Interviewer: The target is a DUF2867 domain-containing protein from Burkholderiaceae: MDTMADRTASPAPFLEHYTFYERHEAAVGDAPPSRVIEAVAAFDMRDDPVIDALLRVREWPERLVQRMGGKPCEPFDLSAFTPLHRDDRELTFGLAGRFWRPDFGLVKVADAAAFIALTRADIARLVLRFRVPEGGPSGTRLVTETFVDCPSFGTKALMTPYWFAIRASSGWIRKRTLAGVARALATQP

The starting minibinder is: GEEKKKAILSKNLKIMLKLTEIAIEIEKRKKKNGNDDDDILLDFVYLPLNIVYQAAVYIIISSQ

Computed backbone of the complex, before any changes:
Amino acid sequence: MDTMADRTASPAPFLEHYTFYERHEAAVGDAPPSRVIEAVAAFDMRDDPVIDALLRVREWPERLVQRMGGKPCEPFDLSAFTPLHRDDRELTFGLAGRFWRPDFGLVKVADAAAFIALTRADIARLVLRFRVPEGGPSGTRLVTETFVDCPSFGTKALMTPYWFAIRASSGWIRKRTLAGVARALATQP
Amino acid sequence: GEEKKKAILSKNLKIMLKLTEIAIEIEKRKKKNGNDDDDILLDFVYLPLNIVYQAAVYIIISSQ
């Protein structure tokens, strides 16, 4: 829950509505907001060997299936996301897919206009927003938010058990990612 | 304890393997027939597969 001048509403104009929401935050020292955003943009969560191992295991069933189909399975990372917005205090990405699948069932989305226009009933849309709110008494904070829009009952029905199944792992991975960003900021002169 | 966690992880791995075998068979049939019903059926295999995976991850990260 936001308690400062933060917004909790759907990111406009990217999503009119959303079904699921998740928020995490961490202290990132005294780094200027633009440096924090640069660090997030440069961060690769697969550089964490535990996160990489978990994703490799998740991807394994699709890798085996794809051997039969001849289509390569691409590793999941931030390069799969579509950039939606960036400024000195915000970095926002879009993703579309059937996230309950081992390979996330990703749909390629070229840009923000394509993301907004995507209306397939079987595809969920996710907005990942990183924000550096105005400074508080504890220094600079990095907030990460996830919004998921389920455009049909069928997609909502599949996404709902998946969403609740991932609560622990999603939170754990997100906290590790935020700590990694904080550590990267602390080690740069 | 630890032996119970290992047994649960082993069971989850076996279930994931079995669900993967089922997914392979459905993917083969989908490829042969071009059947949209088989794509919908895959959701009912992949979703439980991922849920079993997430249960295993929960055990692992709760041990940290």

Where do they meet?

Designer: Binder helix 1 lies against target W60 to M68. Helix 2 runs from the target's R98–P102 loop across its helical residues L158 to W172 and L54 to P61. Every structure and outcome here is computed, and none is measured.

Interviewer: Take I24V with L47M. Binder I24 touches target L64, V65 and M68, while L47 nestles among target W100, L158, P161 and Y162. Better or worse?

Designer: Far worse in the prediction, with no reliable placement. Either change may disturb the hydrophobic fit.

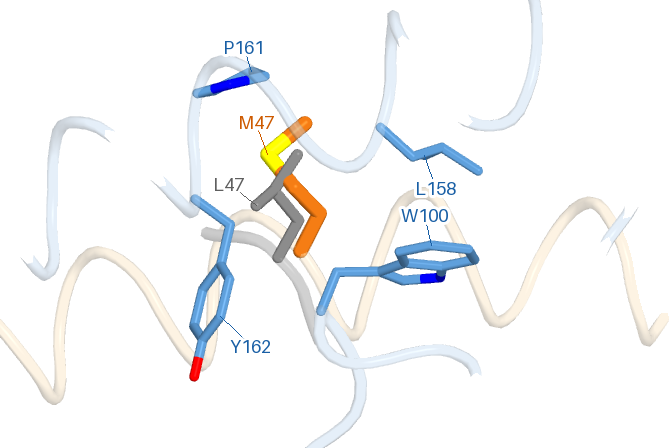
L47M beside target W100, L158, P161 and Y162, with the old side chain gray, the new orange and the target blue. In every panel, a dashed line is a polar contact in that particular model; a bond that most other predictions lack is treated as absent in the text.

Interviewer: In N12M with Y53L, binder N12 has no stable contact, while Y53 hydrogen-bonds to target L54's backbone and touches target V57 and R58. Should this mutant bind worse?

Designer: Yes, it is predicted to. M12 stays unengaged. L53 touches target V57, R58 and P61 but cannot make that hydrogen bond, which may contribute.

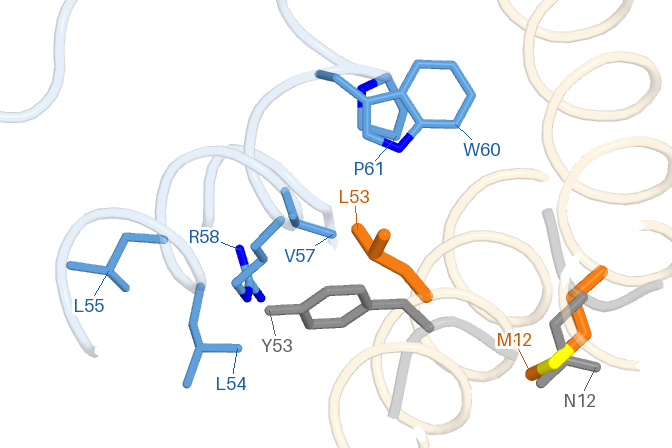
Y53L and N12M, with target L54, V57, R58 and P61.

Interviewer: Binder A23 grazes target V65, and Y46 rests on target R101 and P102. After A23F and Y46L, is binding more or less avid?

Designer: Much less, by prediction, and the pose is uncertain. Phenylalanine may crowd the interface, or leucine may poorly replace the flat ring.

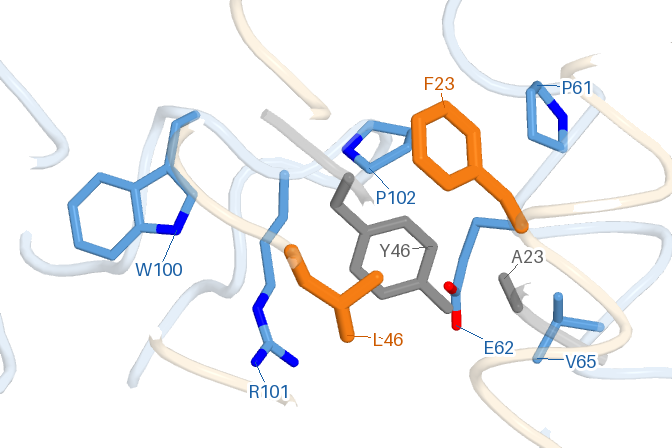
Y46L and A23F overlaid on the template's pose, with target V65, R101 and P102.

Interviewer: Binder D39 forms salt bridges with target R98 and R101 and bonds to R101's backbone. N50 touches target W100 and Y162, bonding to W100's backbone. Where does D39E with N50M stand?

Designer: Ahead in predicted binding, so it becomes the template, the design that further changes build on. E39 keeps the same interactions. M50 gives up the hydrogen bond but reaches target R58, W100, R101, P102 and Y162, plausibly filling the space better.

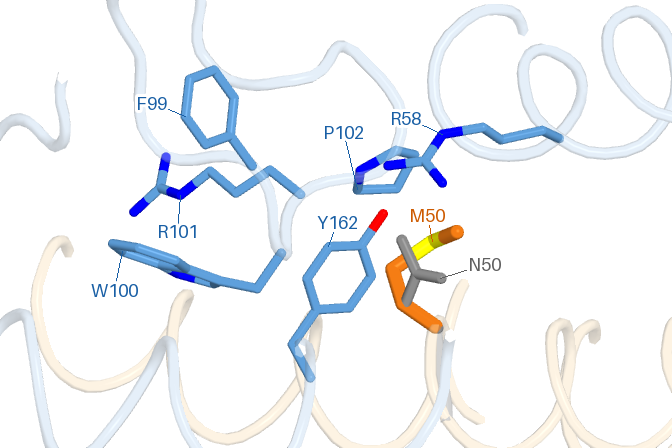
N50M among target R58, W100, R101, P102 and Y162.

Interviewer: Binder D43 hydrogen-bonds to target W100, pairs with R101 and touches L158. Binder L49 touches target P61. Could D43M with L49M weaken binding?

Designer: Yes, the model suggests severely, and finds no dependable pose. Methionine cannot supply aspartate's charge, though L49M may also matter.

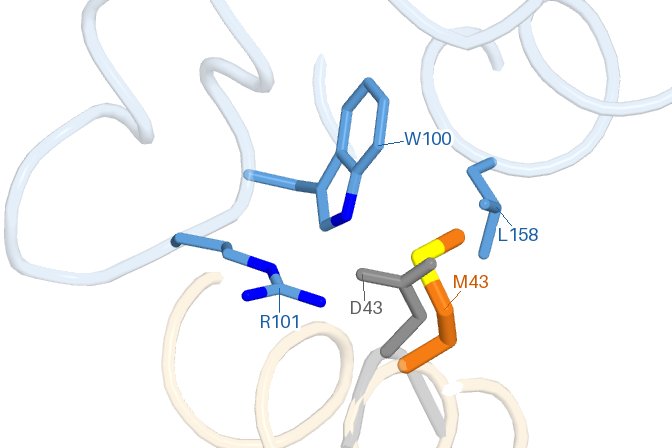
D43M overlaid on the template's pose, with target W100, R101 and L158.

Interviewer: Would you order Y46E with Y53W? Binder Y46 covers target R101 and P102, and Y53 meets target L54, V57 and R58.

Designer: No, predicted binding drops sharply, leaving the placement unresolved. Glutamate may not compensate for the lost ring, or tryptophan may be too bulky.

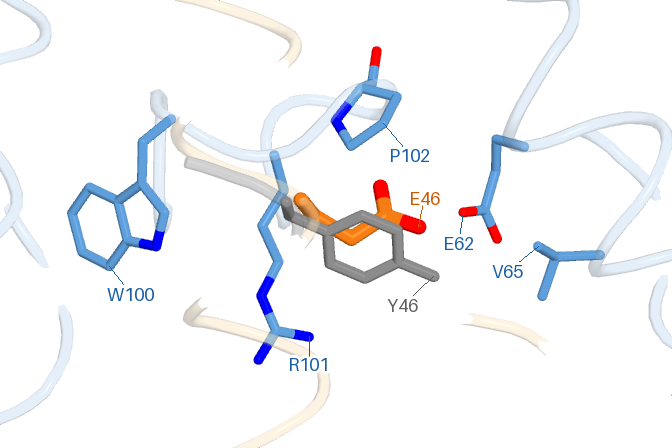
Y46E overlaid on the template's pose, with target W100, R101 and P102.

Interviewer: Binder E39 pairs with target R98 and R101, and D43 with R101. Is E39Q with D43L better or worse?

Designer: Far worse, computationally, without a credible pose. Removing both negative charges probably leaves those arginines unpartnered.

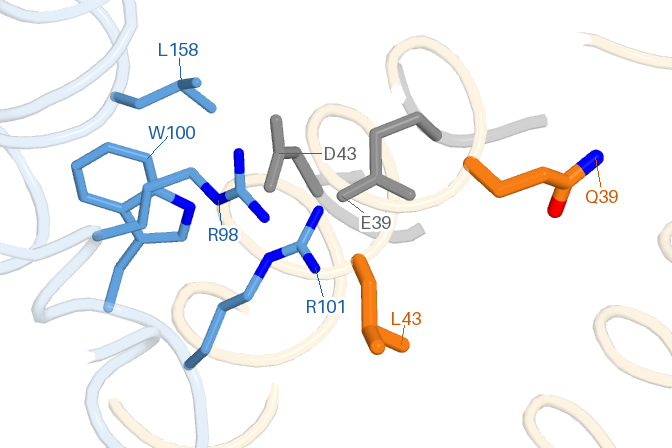
D43L and E39Q overlaid on the template's pose, with target R98, W100 and R101.

Interviewer: Consider I24V with Y53N. Binder I24 meets target L64, V65 and M68, and Y53 meets target L54, V57 and R58. Should we expect worse binding?

Designer: No, it should bind better, and becomes the template. V24 retains target V65 and M68, which binder T20 now also touches. N53 bonds to target V57's backbone and touches P61. A compact polar residue may suit that spot, though neither change is isolated. Valine's acceptability here casts suspicion on L47M earlier.

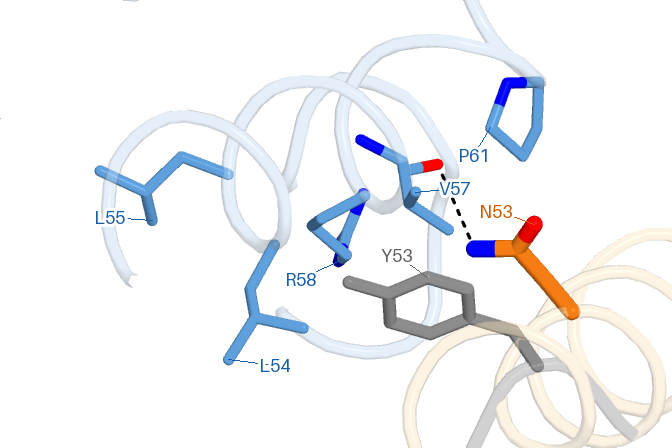
Y53N with target L54, V57, R58 and P61.

Interviewer: Binder L17 touches target L64, and E21 touches target M68. More or less avid after L17E and E21K?

Designer: Apparently neither; predicted binding is unchanged. E17 only brushes target L64 and M68, while K21 retains M68. These positions seem peripheral.

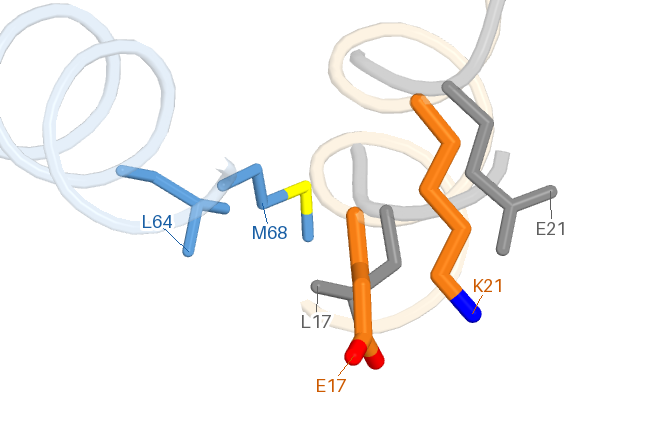
L17E and E21K with target L64 and M68.

Interviewer: Where does E21K with V52T stand? Binder E21 meets target M68, and V52 has no lasting contact.

Designer: Level with the template in the model. K21 still meets M68 and T52 stays unengaged. Charge at 21 seems unimportant.

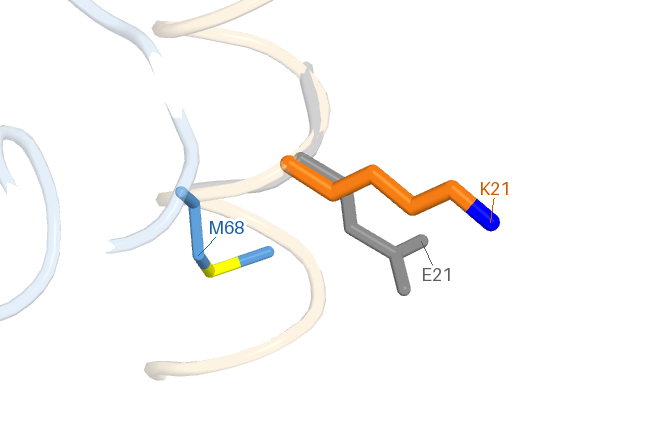
E21K beside target M68.

Interviewer: In this template, binder E39 pairs with target R101. Y58 bonds to target A165's backbone and touches A165, A168 and S169. Could E39D with Y58L weaken binding?

Designer: Unlikely; it should stay similar, so the template stands. D39 pairs with target R98 and R101, while L58 retains A168 and S169. Either acid seems adequate, suggesting N50M drove the earlier gain.

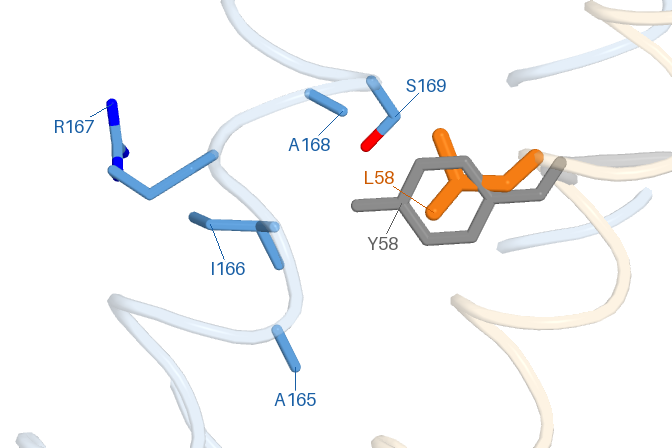
Y58L with target A165, A168 and S169.

Interviewer: Is L47K with I61F worth ordering? Binder L47 sits among target W100, L158, P161 and Y162, and I61 against target L54, S169 and W172.

Designer: No, expected binding falls steeply, and no trustworthy pose emerges. Lysine would bring charge into a hydrophobic pocket, and phenylalanine may not fit.

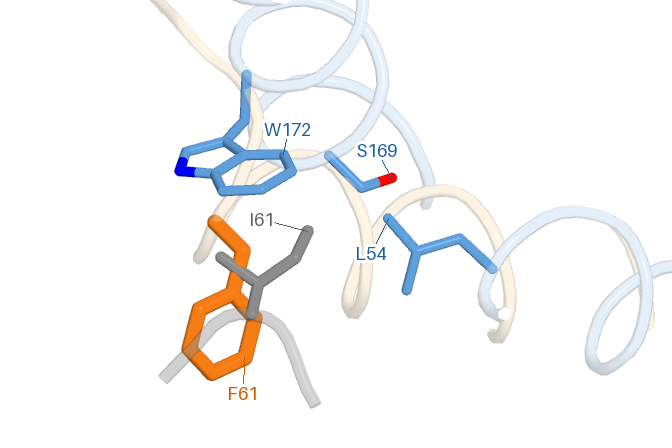
I61F overlaid on the template's pose, with target L54, S169 and W172.

Interviewer: Binder M50 touches target R58, P61, R101, P102 and Y162, while I51 touches target P161 and A165. Is M50K with I51F better or worse?

Designer: Predicted to be far worse, with the placement in doubt. Lysine near two arginines may be repelled, or the ring at 51 may clash.

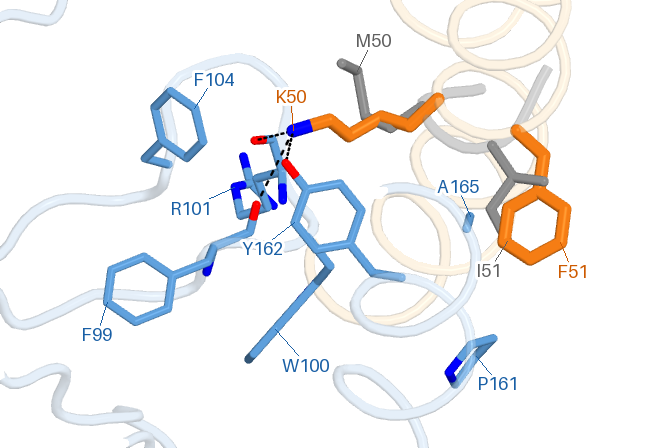
M50K and I51F with target W100, R101, P161, Y162 and A165.

Interviewer: Binder D43 engages target W100 and R101, and N53 bonds to target V57's backbone. Should D43V with N53Q bind worse?

Designer: Yes, far worse by prediction, with no convincing pose. Every hydrophobic replacement of D43 has fared this way, implicating the lost acid, but each has a companion change.

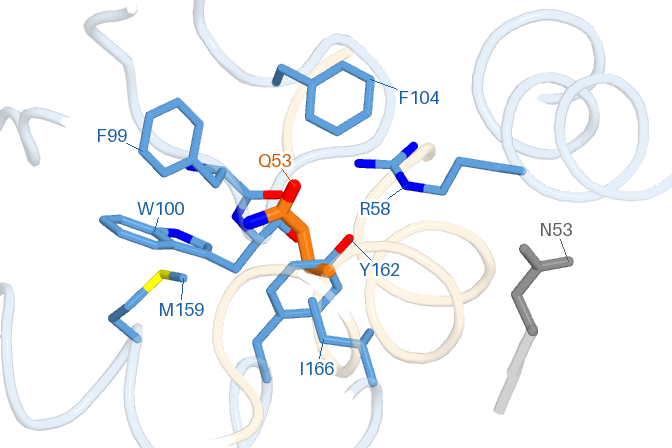
N53Q overlaid on the template's pose, with target R58, W100 and Y162.

Interviewer: Binder Q54 touches target A165 and I166 and hydrogen-bonds to S169. Q64 touches target V50 and W172. More or less avid after Q54Y and Q64L?

Designer: Neither, the model suggests. Y54 lies against target R58, I166 and S169, while L64 disengages. New packing may offset the lost contacts.

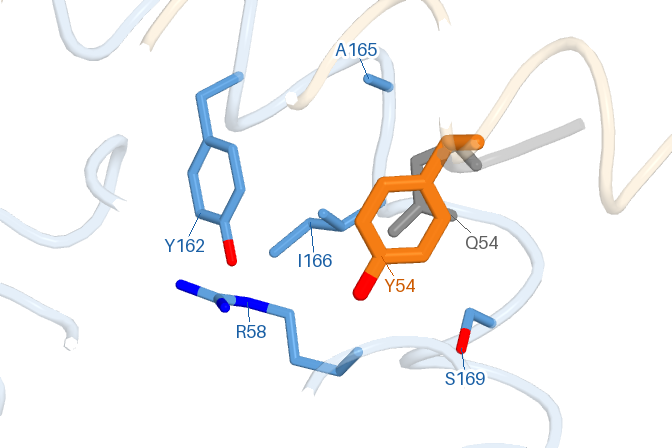
Q54Y with target R58, I166 and S169.

Interviewer: Binder T20 touches target L64, V65 and M68, while P48 has no persistent contact. Where does T20A with P48S stand?

Designer: Far behind in predicted binding. Neither new residue holds a contact, the pose shifts, and binder E39 loses its bond to target R101's backbone. Alanine may be too small, or replacing proline may reshape helix 2.

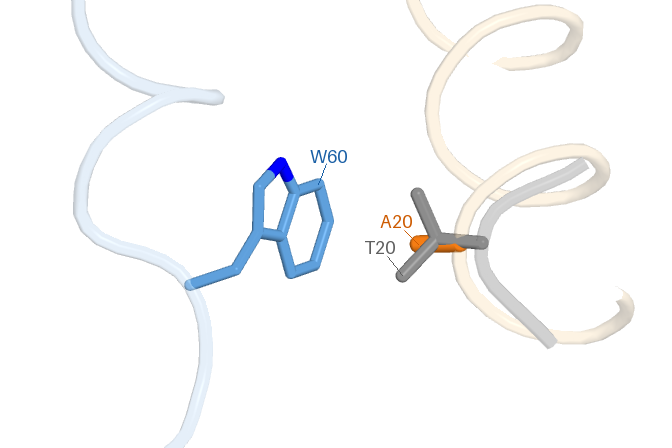
T20A near target W60, with the old binder overlaid on the new pose.

Interviewer: Which design comes out best?

Designer: The template carrying I24V, D39E, N50M and Y53N, predicted to bind far better than the start, with a confidently modelled interface: GEEKKKAILSKNLKIMLKLTEIAVEIEKRKKKNGNDDDEILLDFVYLPLMIVNQAAVYIIISSQ

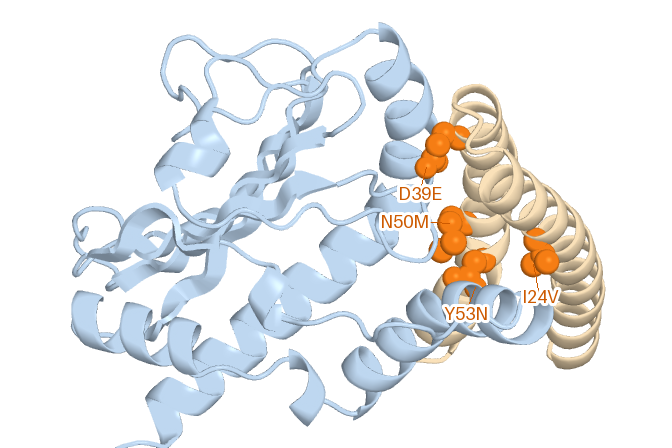
The final complex, target pale blue and binder pale orange, with changed side chains as orange spheres.

Interviewer: What does this target want?

Designer: The predictions favor acids at binder positions 39 and 43, facing the target's arginine-bearing loop, with tyrosine at 46, leucine at 47 and methionine at 50 packing nearby. They favor asparagine at 53 against the target backbone, T20 and V24 on the target's L64–M68 patch, and isoleucines at 51 and 61. Positions 17, 21, 52, 54, 58 and 64 look more tolerant. Since changes come in pairs, individual blame is tentative, but the predictions argue against hydrophobic residues at 43, lysine at 47 or 50, added bulk at 23, 51 or 61, and replacing T20 and P48 together.